Substitutions in a minibinder against tRNA pseudouridine(55) synthase

The target is tRNA pseudouridine(55) synthase from Mesangiospermae.

Target sequence: MVKGYTGVFRIGEATSTWDADSPIIQREPWEHIKDEDIKKGAASFCGEIWQVPPMFSAIKVGGEKMYEKARRGETVELSPRRISIFRFDIERSLEDRQNLIFRVTCSKGTYIRSLCADLGKALGSCAHLTALRRDLIGKYSVDDAWDFQELQEQITKSYF

Starting binder: SEYEEEIRAFENEIKRLAKKMKSLRKQLQEAPDSDEKERAKIRRDMDMVRLQMLEYAAMIKAIRKAMAQ

Backbone model:
């Protein structure tokens, strides 16, 4: 089953949950990361890859869900799981260059928090997920309409 | 037309979200640099508004493409 998501992640900052539900615990330089690095990095995750699930997940280890262990301050090493990334489009936000806007289509069982953290590491920095939306299923196809640069420019010109 | 009514509805939502974005930008400018938790919350809200605006803009573009067929 294929799932689609659109979201934002922030490079140079990481959290323990790999999303914005927890405080920033790590900061890394990010200004050296160029747009071509971001596109090459995202492309490297397309296909079948191995992904380590986030510690704050519903995955069971020893008969107990991982978020229960994390809440007690316990840690455990999680095994990588095989997932597929079919499409991973990404673009730097025109408003805040530390933010990357992405759209991804992927297999069931993919953790977008893990994908964001892994990309941040691949870029020589860190990252966490700040916003996530499951793609809407509507009566119109929007795949051809998603051009991040064009849409961001249109919104700025028309409404700001 | 039905297409034009749908476009107008999305445009009105983008206008509302743009006003919310302007308010959030002001809140971020006014938040103390030392208040990392408040600033992160404001940035998260801004990110969600930005995604909603992008989605609605993409829907308008798709509707206009459908109109041209």
């Amino acid at each position: 089953m294929v799932k689609g998501y659109t979201g934002v992640f922030r490079i140079g900052e990481a959290t323990s949950t790999w999303d914005a539900d927890s405080p920033i615990i790590q900061r890394e330089p990010w200004e050296h990361i160029k747009d071509e690095d971001i596109k090459k990095g995202a492309a490297s995750f397309c296909g079948e890859i191995w992904q380590v699930p986030p510690m704050f997940s519903a995955i069971k280890v020893g008969g107990e869900k991982m978020y229960e262990k994390a809440r007690r301050g316990e840690t455990v090493e999680l095994s990588p799981r095989r997932i597929s990334i079919f499409r991973f489009d990404i673009e730097r936000s025109l408003e805040d260059r530390q933010n990357l806007i992405f759209r991804v289509t992927c297999s069931k069982g993919t953790y977008i928090r893990s994908l964001c953290a892994d990309l941040g590491k691949a870029l020589g920095s860190c990252a966490h997920l700040t916003a996530l939306r499951r793609d809407l299923i509507g009566k119109y196809s929007v795949d051809d309409a998603w051009d991040f640069q064009e849409l961001q420019e249109q919104i700025t010109k028309s409404y700001f | 037309s039905e297409y034009e009514e749908e476009i107008r509805a999305f445009e009105n939502e983008i206008k509302r979200l743009a006003k919310k974005m302007k308010s959030l930008r002001k809140q971020l400018q006014e938040a103390p640099d030392s208040d990392e938790k408040e600033r992160a919350k404001i940035r998260r809200d801004m990110d969600m508004v930005r995604l909603q605006m992008l989605e609605y803009a993409a829907m308008i573009k798709a509707i206009r493409k459908a109109m041209a067929q």

All structures and binding effects here come from computation rather than measurement.

1. Q: Binder Met48 lies against the target's Ala131 and Arg133. After changing methionine 48 to tryptophan, how does binding compare with the starting design?

A: It is predicted to be worse. The variant has no reliable pose, but the rigid indole may be too bulky where a flexible methionine fits.

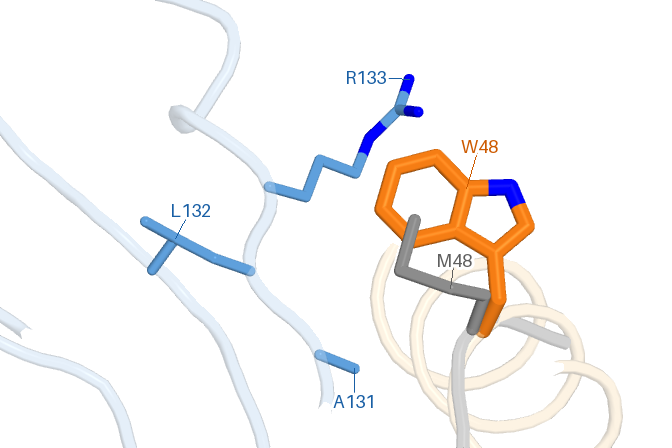
Methionine 48 to tryptophan near target Ala131 and Arg133, with the old side chain gray, the new orange and target residues blue. In every panel, a dashed line is a polar contact in that particular model; some don't hold up in repeat predictions, and the text doesn't count them.

2. Q: Binder Glu6 forms a salt bridge with target Lys139 and a hydrogen bond with Tyr140, while Met48 meets target Ala131 and Arg133. Would changing glutamate 6 to leucine and methionine 48 to phenylalanine outcompete the starting design?

A: No, it is predicted to lose, and its placement is uncertain. Lost polar bonds or another ring at position 48 could be responsible.

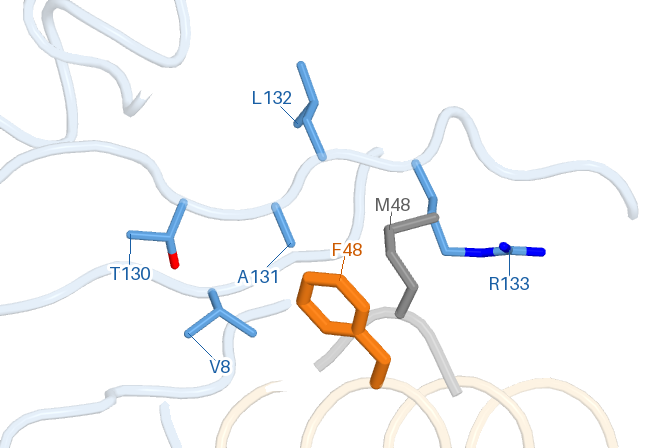
Methionine 48 to phenylalanine near target Val8, Ala131 and Arg133.

3. Q: Binder Arg43 touches the target's like-charged Arg10, and Ala62 touches target Val142. Would skipping arginine 43 to phenylalanine with alanine 62 to proline mean missing a better binder?

A: No, predicted binding declines. No dependable pose emerges. Proline may disrupt the second helix, though neither substitution is tested alone.

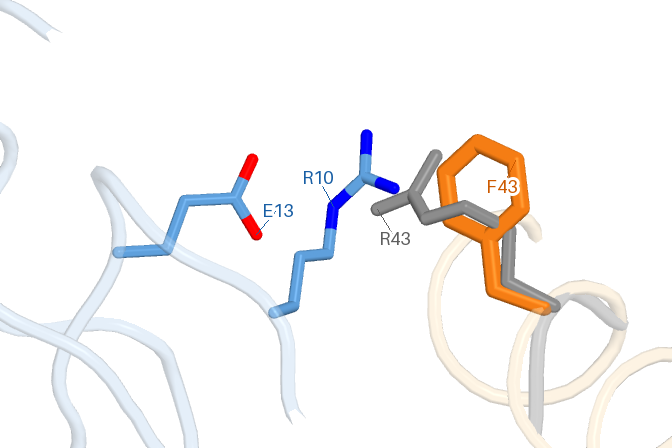
Arginine 43 to phenylalanine, overlaid on the earlier pose, near target Arg10 and Glu13.

4. Q: Binder Arg25 pairs with target Glu95 and touches Phe160, while Gln52 meets target Arg133. Do arginine 25 to alanine and glutamine 52 to histidine leave the target more firmly bound?

A: No, less firmly, by prediction. His52 hydrogen-bonds to target Arg133, but Ala25 makes no lasting contact, and binder Met48 and Leu51 lose touch with Arg133. These losses may outweigh the new bond.

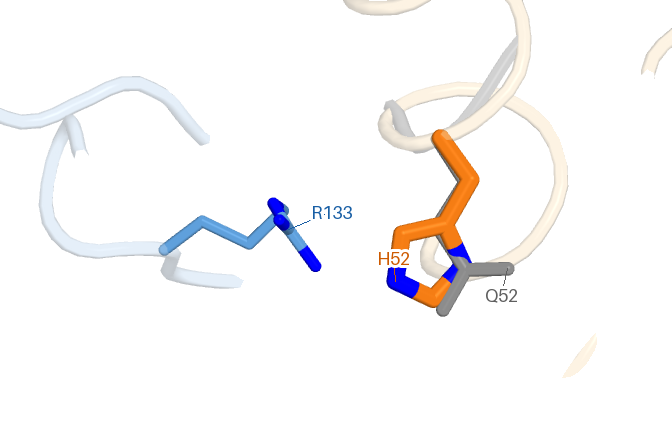
Glutamine 52 to histidine beside target Arg133.

5. Q: Binder Ala58 rests against target Trp146. How does binding compare after changing alanine 58 to glutamate?

A: It is predicted to be far worse, with no trustworthy pose. A longer, charged side chain probably fits poorly in this nonpolar spot.

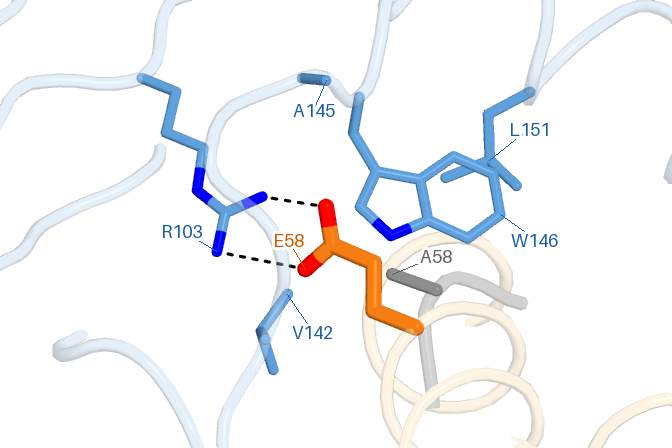
Alanine 58 to glutamate near target Val142, Trp146 and Leu151.

6. Q: Binder Glu6 bonds with target Lys139 and Tyr140, and Arg25 contacts target Glu95 and Phe160. Would changing glutamate 6 to tryptophan and arginine 25 to tryptophan outcompete the starting design?

A: No, it is expected to lose badly. Its contacts are uncertain, but trading salt bridges for bulky rings on the first helix is a plausible cause.

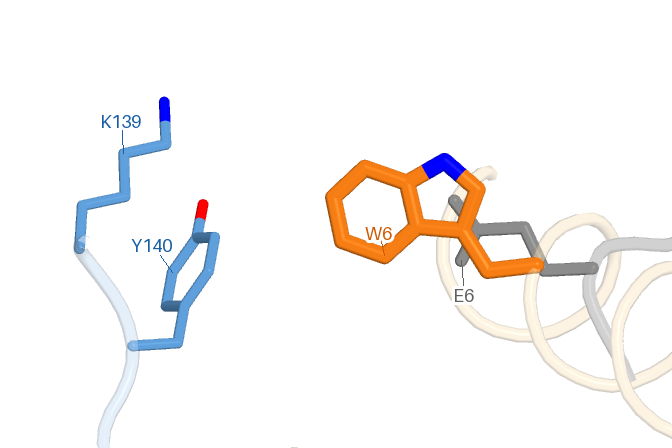
Glutamate 6 to tryptophan beside target Lys139 and Tyr140.

7. Q: Binder Leu54 nestles among target Ile101, Trp146, Leu151, Gln152 and Ile155. Would passing over leucine 54 to glycine mean missing a better binder?

A: No, computed binding weakens, and the variant cannot be placed reliably. Glycine probably leaves this largely hydrophobic pocket empty and loosens the helix.

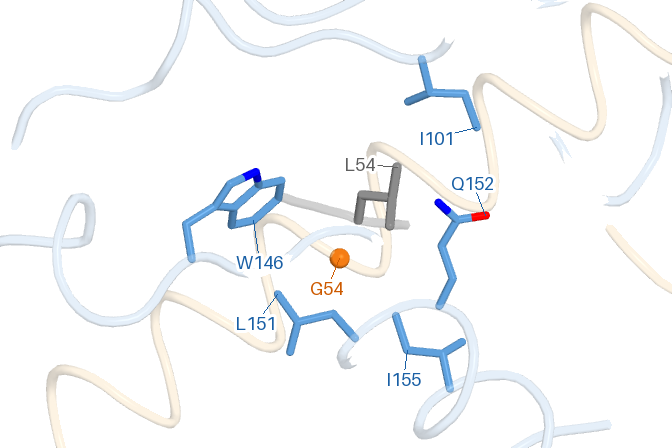
Leucine 54 to glycine among target Ile101, Trp146, Leu151 and Ile155.

8. Q: Binder Glu36, early in the second helix, forms a salt bridge with target Arg27. Does glutamate 36 to aspartate hold the target more firmly?

A: No, about as firmly in the prediction, so the starting design stays. The shorter Asp36 has no persistent target contact, suggesting that the bridge contributes little.

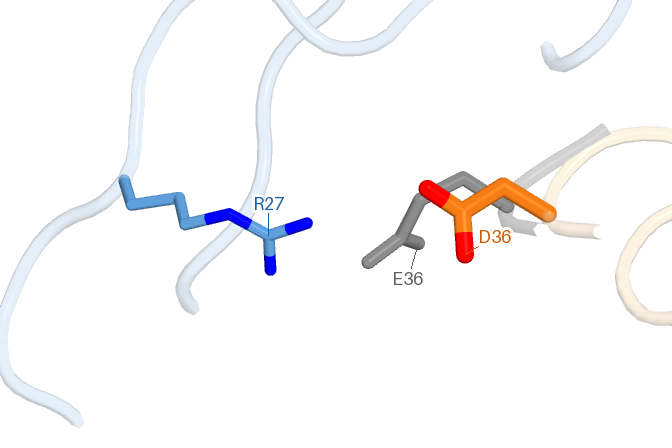
Glutamate 36 to aspartate near target Arg27.

9. Q: Binder Ile14, in the first helix, leans on target Tyr159. How does binding compare after changing isoleucine 14 to leucine?

A: It is predicted to be far better, making this the best design so far. Leu14 still meets Tyr159. Binder Arg43 gains contact with target Glu95 and Asp96, and Arg44 with target Thr130, while binder Arg25 and Glu36 lose their salt bridges. Leucine suits helices better than beta-branched isoleucine and may let the binder settle differently.

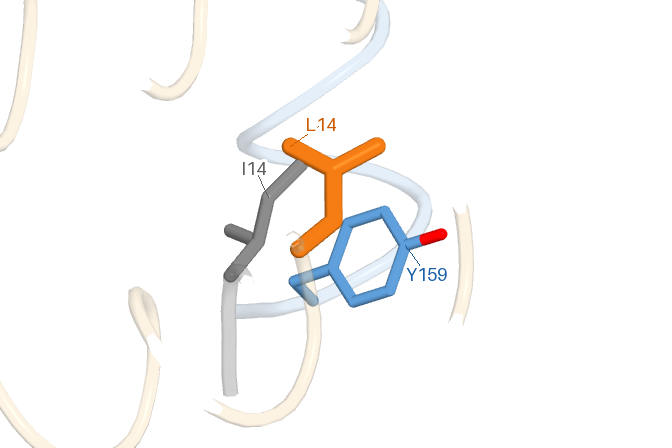
Isoleucine 14 to leucine beside target Tyr159.

10. Q: Binder Ala58 now sits among target Val142, Trp146 and Leu151. Would changing alanine 58 to lysine outcompete the best design so far?

A: No, it is predicted to lose heavily and finds no convincing pose. With glutamate also costly in step 5, the site seems too tight and nonpolar for either charged residue.

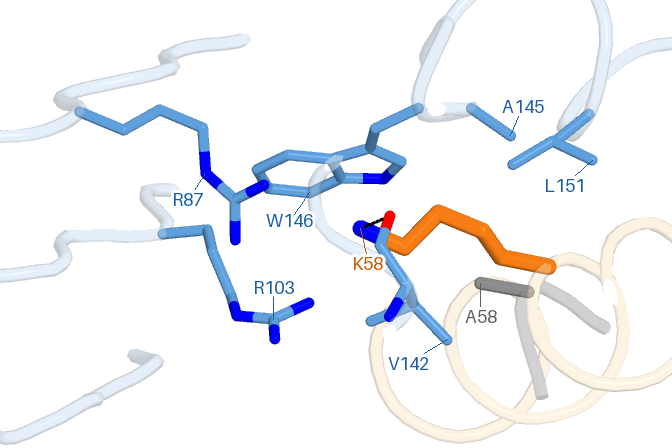
Alanine 58 to lysine near target Val142, Trp146 and Leu151.

11. Q: Binder Arg43 touches target Glu95 and Asp96 and hydrogen-bonds to the Glu95 backbone. Would leaving out arginine 43 to methionine mean missing a better binder?

A: No, predicted binding falls sharply. Met43 only grazes target Arg10 and Asp96, and binder Arg44 loses target Thr130 and Ala131, although binder Arg25 regains its contacts. The acidic loop probably prefers a positive hydrogen-bond donor.

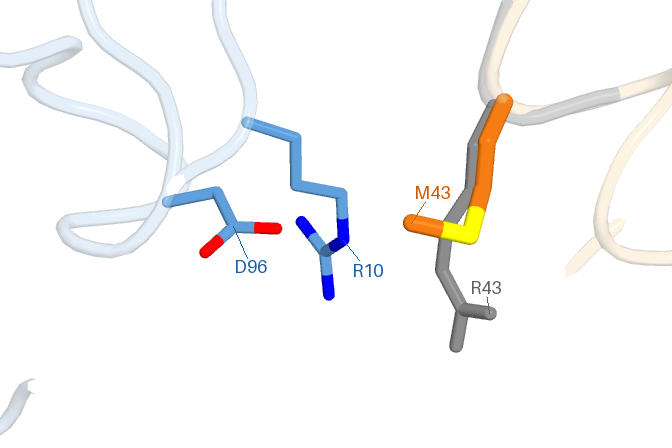
Arginine 43 to methionine near target Arg10 and Asp96, with the old binder overlaid on the new pose.

12. Q: Binder Ala40 has no consistent contact with the target. Does alanine 40 to glutamine give a firmer hold than the best design so far?

A: Yes, the modelled hold is firmer, and the substitution is kept. Gln40 reaches target Arg10, binder Arg44 hydrogen-bonds to the target's Thr130 backbone, and binder Met59 meets target Leu136. The longer polar side chain likely extends the interface.

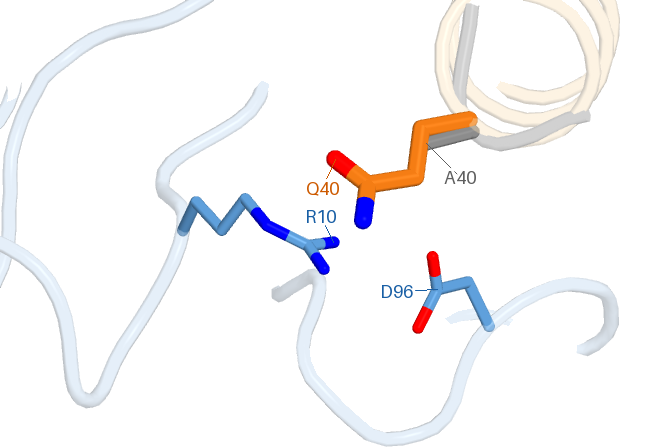
Alanine 40 to glutamine near target Arg10 and Asp96.

13. Q: Binder Arg44 contacts target Thr130 and Ala131, and Leu51 covers target Thr6, Gly7 and Ile101. After arginine 44 to proline and leucine 51 to proline, how does binding compare with the best design so far?

A: It is computed to be far worse. Pro44 touches target Thr130 without the former hydrogen bond, Pro51 meets target Thr6 and Trp146, and binder Gln40 loses target Arg10. The prolines probably distort the main binding helix, though their separate effects are unknown.

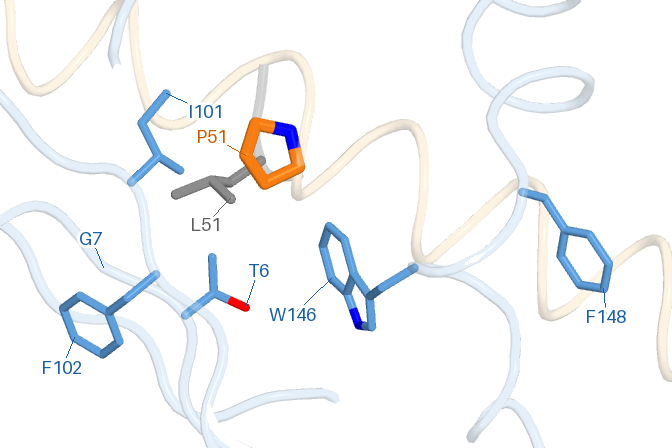
Leucine 51 to proline near target Thr6, Gly7, Ile101 and Trp146.

14. Q: Binder Gln52 lies against target Arg133, and Ala66 just brushes target Tyr140. Would changing glutamine 52 to glutamate and alanine 66 to lysine outcompete the best design so far?

A: Yes, it is predicted to win, and both substitutions carry forward. Glu52 meets target Leu136, while Lys66 has no stable target partner. Binder Glu55 gains target Thr6 and Met59 gains target Ile137, but binder Arg44 loses its hydrogen bond. These mixed shifts neither explain the gain clearly nor single out one substitution.

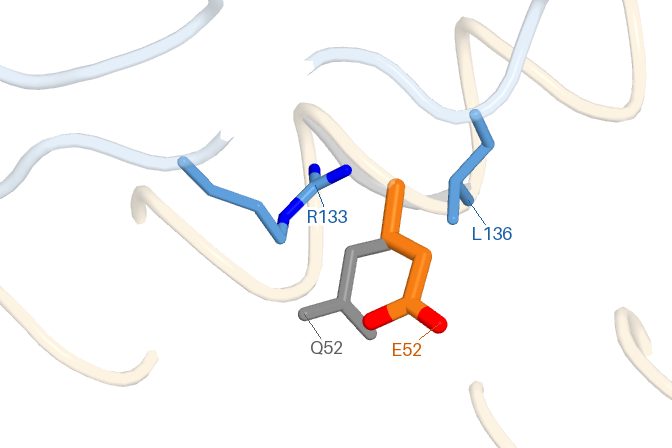
Glutamine 52 to glutamate near target Arg133 and Leu136.

15. Q: Binder Leu51 rests on the target's strand residues Thr6, Gly7 and Ile101. Would omitting leucine 51 to lysine mean missing a better binder?

A: No, expected binding drops steeply. The pose is unresolved, but burying a charge where leucine fits is probably costly.

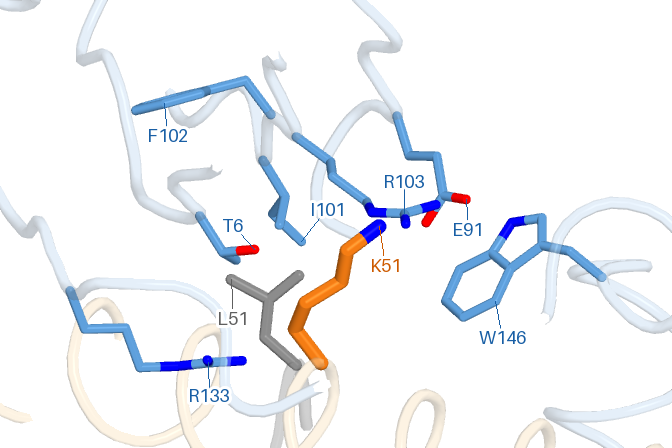
Leucine 51 to lysine near target Thr6, Ile101 and Trp146.

16. Q: Binder Asp47 hydrogen-bonds to target Ser93 and Asn99 and touches Ile101. Does aspartate 47 to glutamate hold the target more firmly than the best design so far?

A: No, far less firmly, by prediction. Glu47 keeps target Ile101 but loses the hydrogen bonds, and binder Gln40 and Arg43 lose contacts too. The extra methylene likely pushes the carboxylate out of position.

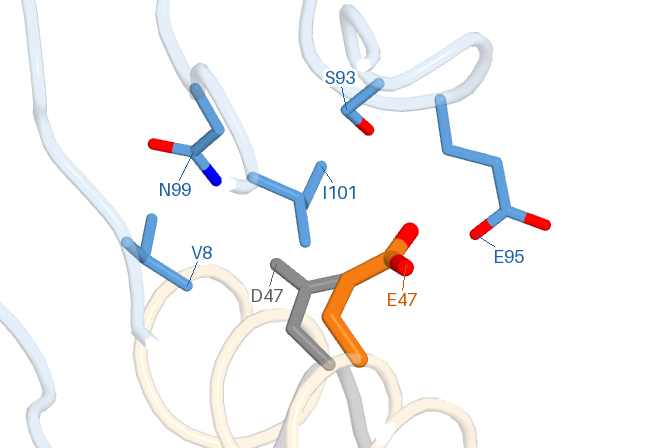
Aspartate 47 to glutamate near target Ser93, Asn99 and Ile101.

The best design overall comes from step 14 and is predicted to bind far better than the start. It combines isoleucine 14 to leucine, alanine 40 to glutamine, glutamine 52 to glutamate and alanine 66 to lysine.

Final binder: SEYEEEIRAFENELKRLAKKMKSLRKQLQEAPDSDEKERQKIRRDMDMVRLEMLEYAAMIKAIRKKMAQ

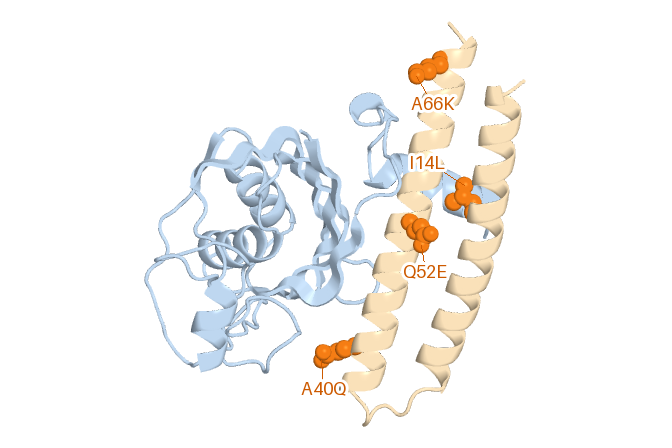
The final complex, with the target pale blue, the binder pale orange and the substituted side chains as orange spheres.

The predictions favor an unbroken second helix with a nonpolar center: Met48 against target Ala131, Leu51 over target Thr6, Gly7 and Ile101, and Leu54 and a small Ala58 beside target Trp146 and Leu151. On the first helix, they prefer leucine to isoleucine at position 14, against target Tyr159.

Around that center, they favor polar side chains of suitable reach: a short Asp47 for target Ser93 and Asn99, a positive Arg43 for target Glu95 and Asp96, and Gln40 for target Arg10. Binder Glu52 and Lys66 are supported only as a pair. The predictions argue against prolines in the second helix, aromatic rings at 48, lysine at 51, glycine at 54, either charge at 58 and a longer acid at 47.